# Fitting a nanobody to a charged patch of an oxidoreductase

One tyrosine stands out at this site, the only aromatic residue in a patch crowded with charges. It belongs to our target, a Gfo/Idh/MocA-like oxidoreductase N-terminal domain-containing protein from a Gemmatimonadota bacterium. The binder was a nanobody. Every structure and binding effect here was inferred by computation, and none was observed.

The target sequence, possibly a single domain: MAEKYRVGIIGSGGIANYHMQGWNGVDQVEVVALADPVAAARAEFGERHGIAQRYEDCRQMLDEEALDIVSICTWHKRPV

The starting nanobody: QVQLVESGGSLVQPGGSLRLSCAASGRTDSIKAFGWFRQAPGKEREFVAAIKWKSGSTNYADSAKGRFTLSRDNTKNTVYLQMNSLKPDDTAVYYCAARRSASDDWYDNAFDYWGQGTQVTVSS

Numbering runs sequentially along each chain, without an antibody scheme. The target's tyrosine, Y55, shared a strand with Q53 and R54, near the acidic run D63, E64 and E65.

In the starting model, the binder's K32 hydrogen-bonded to the backbone of target D63, and its K54 formed a salt bridge with that residue. In CDR3, R100, S101, A102, S103 and Y113 met target E3, E65, E64, Q53 and E3, respectively. Each variant was made from the best design so far, the incumbent, and compared with it.

## 1. Positions 32 and 101

We began with K to R at position 32 and S to R at position 101, which ranked worse. In CDR1, R32 kept the lysine's contacts and added target E65. R101 replaced serine's hydrogen bond to E65 with a salt bridge, but came near the target's positive R6, while binder S103 lost its bond to Q53. Repulsion or crowding may have outweighed the gains.

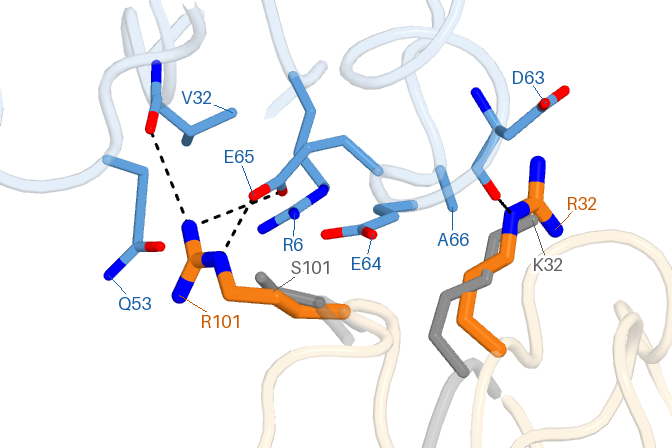
K to R at 32 and S to R at 101 near target R6, Q53 and D63 to A66, with old side chains gray, new ones orange and target residues blue. Only one of the repeated predictions is pictured each time, with dashes for its possible hydrogen bonds; the text follows the consensus of the predictions, so the two can differ.

## 2. Positions 100 and 113

R to V at position 100, with Y to A at position 113, scored far below the incumbent. No reliable pose emerged. The original arginine had formed a salt bridge with target E3 and the tyrosine a hydrogen bond, and neither replacement side chain can do either.

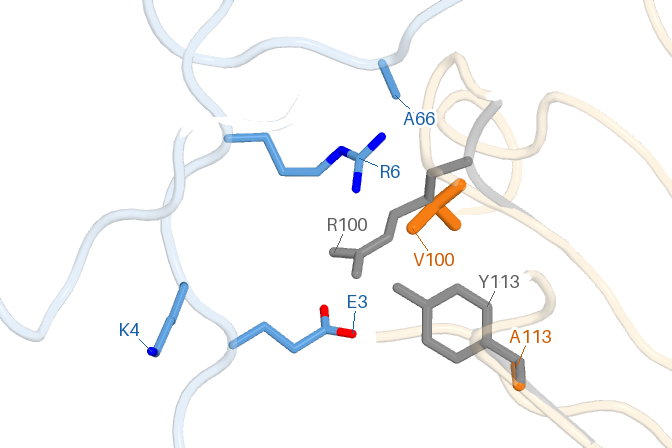
R to V at 100 and Y to A at 113, overlaid on the earlier pose near target E3 and R6.

## 3. Positions 54 and 101

For K to R at position 54 and S to A at position 101, the predicted effect was strongly negative. The binder's placement became uncertain. Arginine preserved the charge that had faced target D63, whereas alanine removed the hydroxyl bonded to E65, but either change could have been responsible.

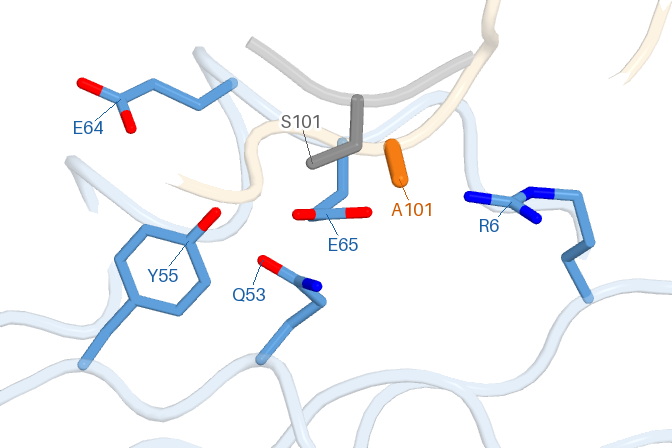
S to A at 101, overlaid on the earlier pose near target Q53 and E65.

## 4. Position 103

S to Y at position 103 ranked far worse. Serine had hydrogen-bonded to target Q53. The much larger ring may have been hard to accommodate in this design, though without a trustworthy pose we could not tell.

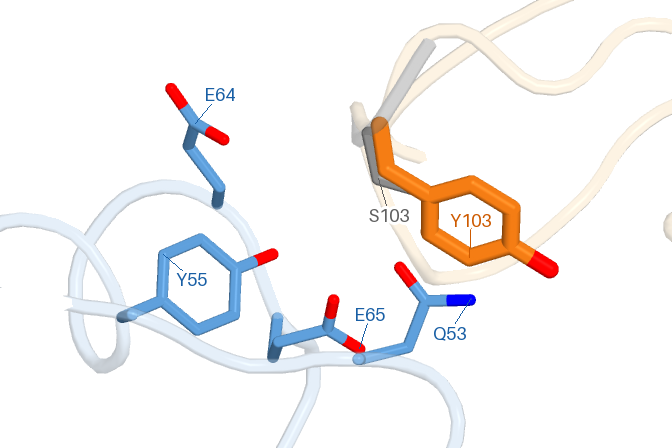
S to Y at 103, overlaid on the earlier pose near target Q53 and Y55.

## 5. Positions 30 and 105

With S to R at position 30 and D to N at position 105, the modelled interaction got stronger, and this became the incumbent. S30 in CDR1 had only grazed target A66. Arginine lay against it, bonded to its backbone and formed a salt bridge with D68, despite nearby R6.

Binder residue 105 brushed Q53 before and after, and S103 lost its bond there. Arginine's reach offers the visible explanation, but removing a negative charge near an acidic surface could also have helped.

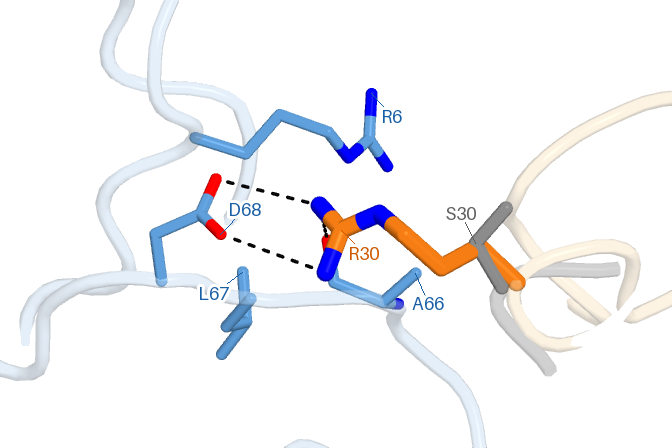
S to R at 30, near target R6, A66 and D68.

## 6. Position 113

Y to W at position 113 was predicted to bind worse. Tyrosine had rested against target E3 and hydrogen-bonded to it; tryptophan held no lasting contact. Binder R30 also lost its bond to A66, although K32 gained contact with E65. An aromatic ring alone was apparently insufficient.

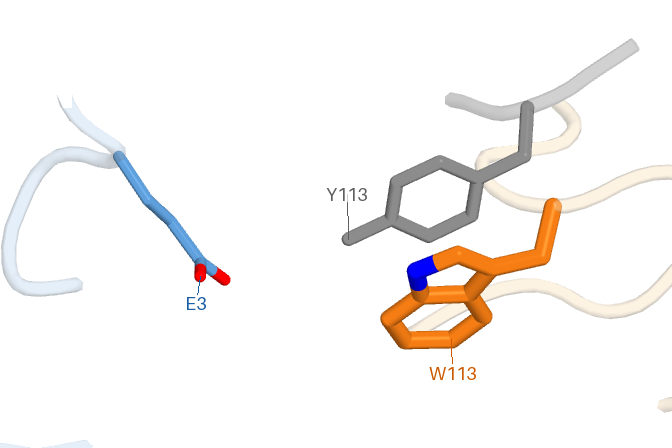
Y to W at 113, beside target E3.

## 7. Position 55

S to T at position 55 scored about level with the incumbent, which stayed. Neither side chain at this CDR2 position touched the target consistently, so the extra methyl group probably had little to act on.

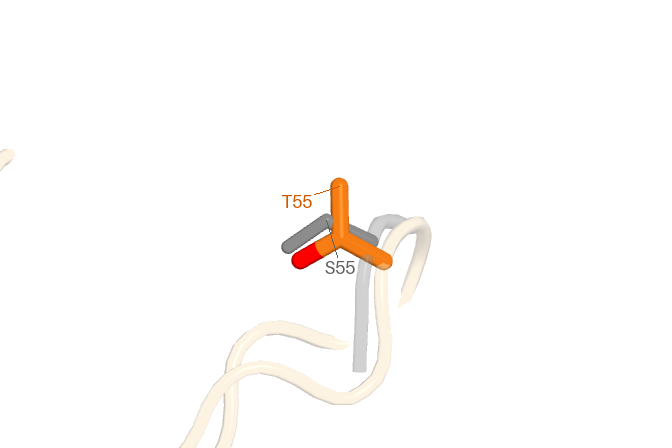
S to T at 55, with no target residue close enough to draw.

## 8. Position 103

S to Y at position 103, now alongside R30 and N105, ranked far better and became the incumbent. Where serine had skimmed the surface, tyrosine lay against target Q53, R54 and Y55 and hydrogen-bonded to the R54 backbone. Binder K52 also gained a salt bridge with E64.

Notice that this was the change from variant 4, with the opposite outcome. Perhaps R30 and N105 had settled the binder in a way that suited the ring.

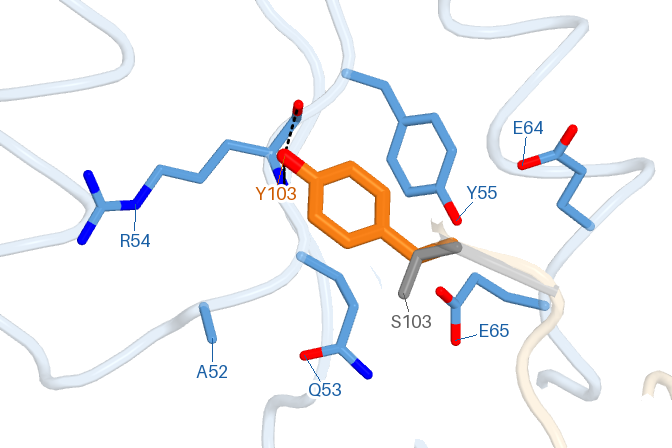
S to Y at 103, near target Q53, R54 and Y55.

## 9. Positions 99 and 103

R to K at position 99 plus Y to T at position 103 scored far below the new incumbent. Binder residue 99 lost only a glancing contact with target Q53. Threonine, probably too short, gave up tyrosine's packing and backbone bond. The binder's K52 salt bridge disappeared too, though its K54 gained packing against D63.

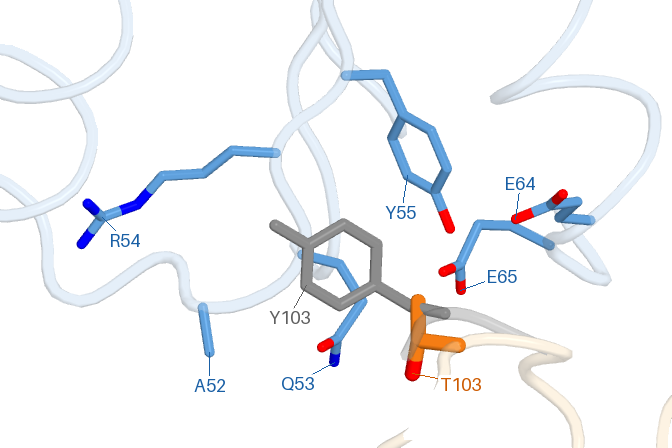
Y to T at 103, near target Q53, R54 and Y55.

## 10. Positions 102 and 103

Combining A to Y at position 102 with Y to T at position 103 had a strongly negative predicted effect. No dependable pose remained. Alanine had sat against target E64, backbone bonded to backbone, perhaps leaving little room for a ring. The loss of Y103 confounded that reading.

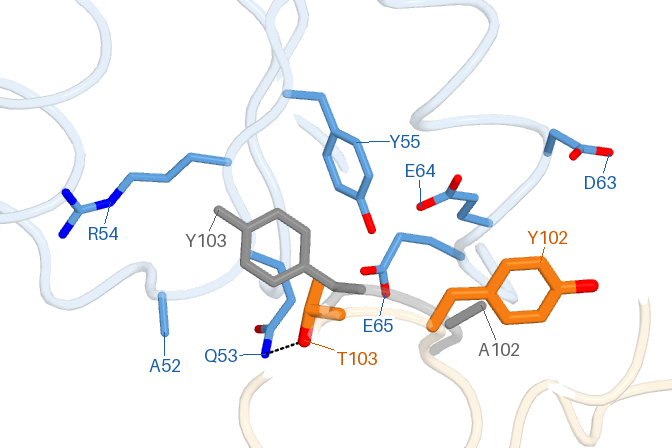
A to Y at 102 and Y to T at 103, near target Y55 and E64.

## 11. Positions 101 and 113

After S to R at position 101 and Y to E at position 113, the design ranked far worse. Its placement was unresolved. The original side chains had hydrogen-bonded to target E65 and E3. Arginine might again have approached R6, and glutamate might have repelled E3.

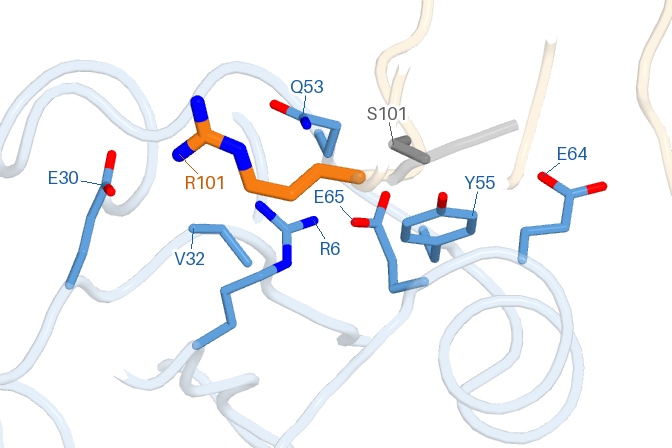
S to R at 101, overlaid on the earlier pose near target R6 and E65.

## 12. Position 113

Y to Q at position 113 weakened the modelled interaction. Glutamine can donate hydrogen bonds, yet it kept no stable contact with target E3. Taken with tryptophan, this suggested that tyrosine's shape and hydroxyl mattered together.

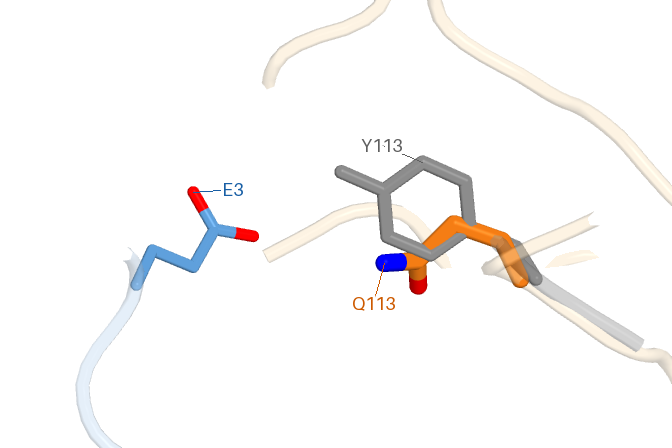
Y to Q at 113, beside target E3.

## 13. Positions 30 and 54

R to P at position 30 and K to F at position 54 were together predicted to bind worse. Proline merely brushed target A66, and phenylalanine made no persistent contact. The salt bridges to D68 and D63 both vanished, plausibly explaining the decline, though their shares could not be separated.

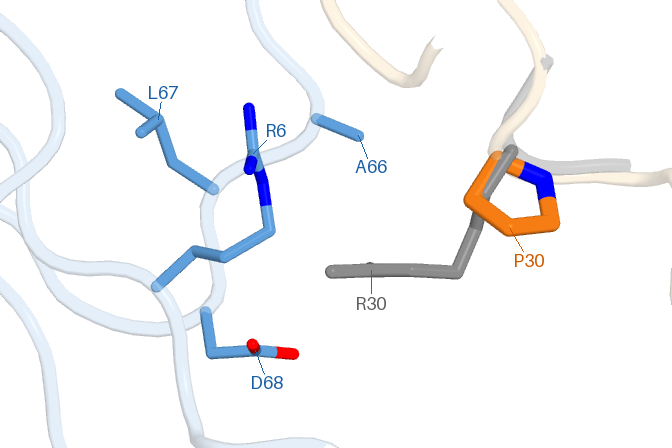
R to P at 30, near target A66 and D68.

## 14. Positions 52 and 113

K to L at position 52, with Y to P at position 113, scored far below the incumbent. There was no convincing pose to inspect. Leucine lacked the charge that had paired with target E64, and proline lacked the ring and hydroxyl that had met E3.

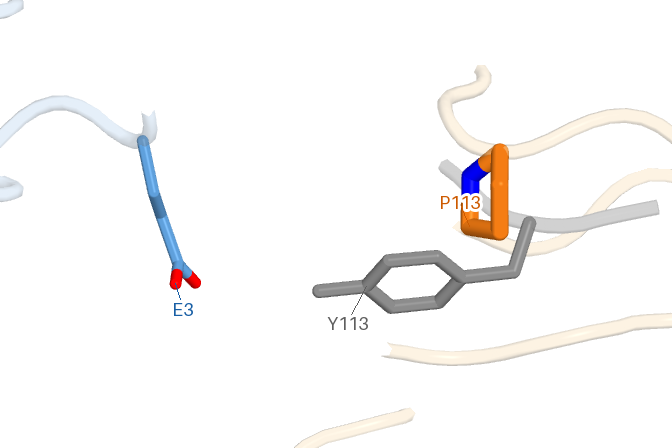
Y to P at 113, beside target E3.

## 15. Positions 52 and 103

With K to M at position 52 and Y to N at position 103, the modelled interaction got much weaker. Uncharged methionine lost the bridge to target E64, while short asparagine only skimmed Q53 and Y55. Binder R100 also lost its bridge to E3, suggesting a wider disturbance.

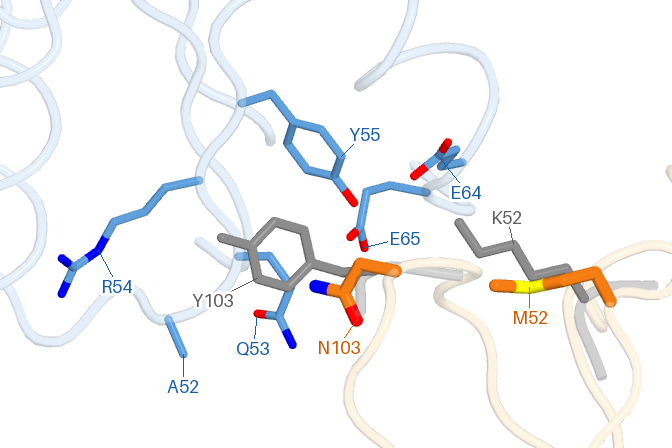
K to M at 52 and Y to N at 103, near target Y55 and E64.

## 16. Position 103

Y to Q at position 103 ranked worse. Glutamine retained the bond to the target's R54 backbone and the packing on Q53 and Y55. It lost the packing on R54, and binder K52 lost its salt bridge. Reach apparently preserved part of tyrosine's role, but the broad ring did more.

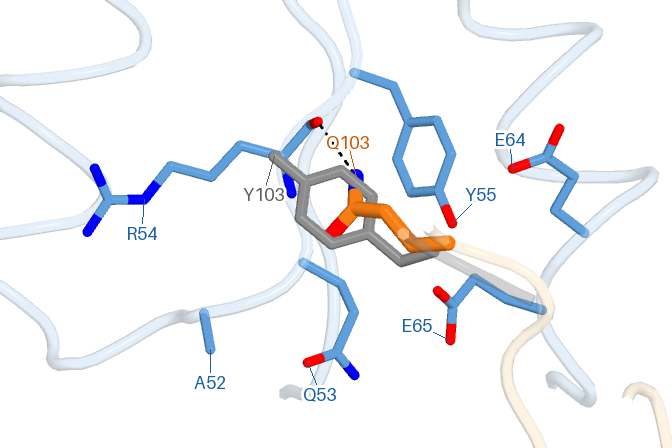
Y to Q at 103, near target Q53, R54 and Y55.

## What the predictions favor

The best design was variant 8, carrying S to R at position 30, S to Y at position 103 and D to N at position 105. It ranked far better than the start, with moderate confidence in its predicted interface.

Its sequence: QVQLVESGGSLVQPGGSLRLSCAASGRTDRIKAFGWFRQAPGKEREFVAAIKWKSGSTNYADSAKGRFTLSRDNTKNTVYLQMNSLKPDDTAVYYCAARRSAYDNWYDNAFDYWGQGTQVTVSS

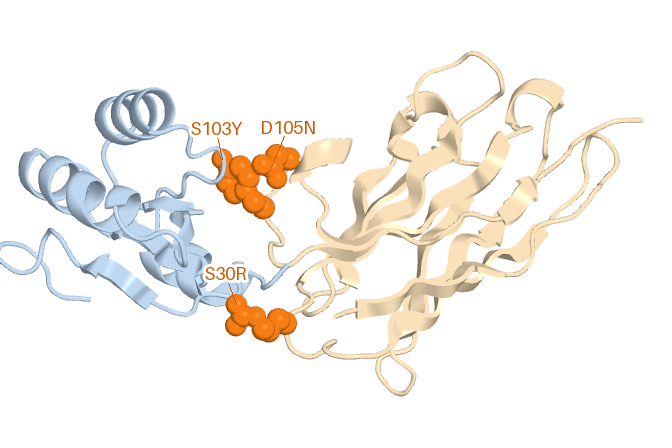
The final complex, with the target pale blue, the binder pale orange and side chains that differ from the start as orange spheres.

The predictions favor positive binder side chains facing the target's acids: R30 at D68, K52 at E64, K54 at D63 and R100 at E3, with K32 bonding to the D63 backbone. They favor small residues at 101 and 102, with a hydroxyl at 101 for E65. These preferences rest on contacts and paired changes.

Single changes support the tyrosines more directly: Y113 against target E3, and Y103 along the Q53 to Y55 strand, the latter only with R30 and N105 present. On this evidence, avoid replacing either tyrosine, stripping the salt-bridging charges, or putting a bulky positive side chain at 101 beside the target's R6.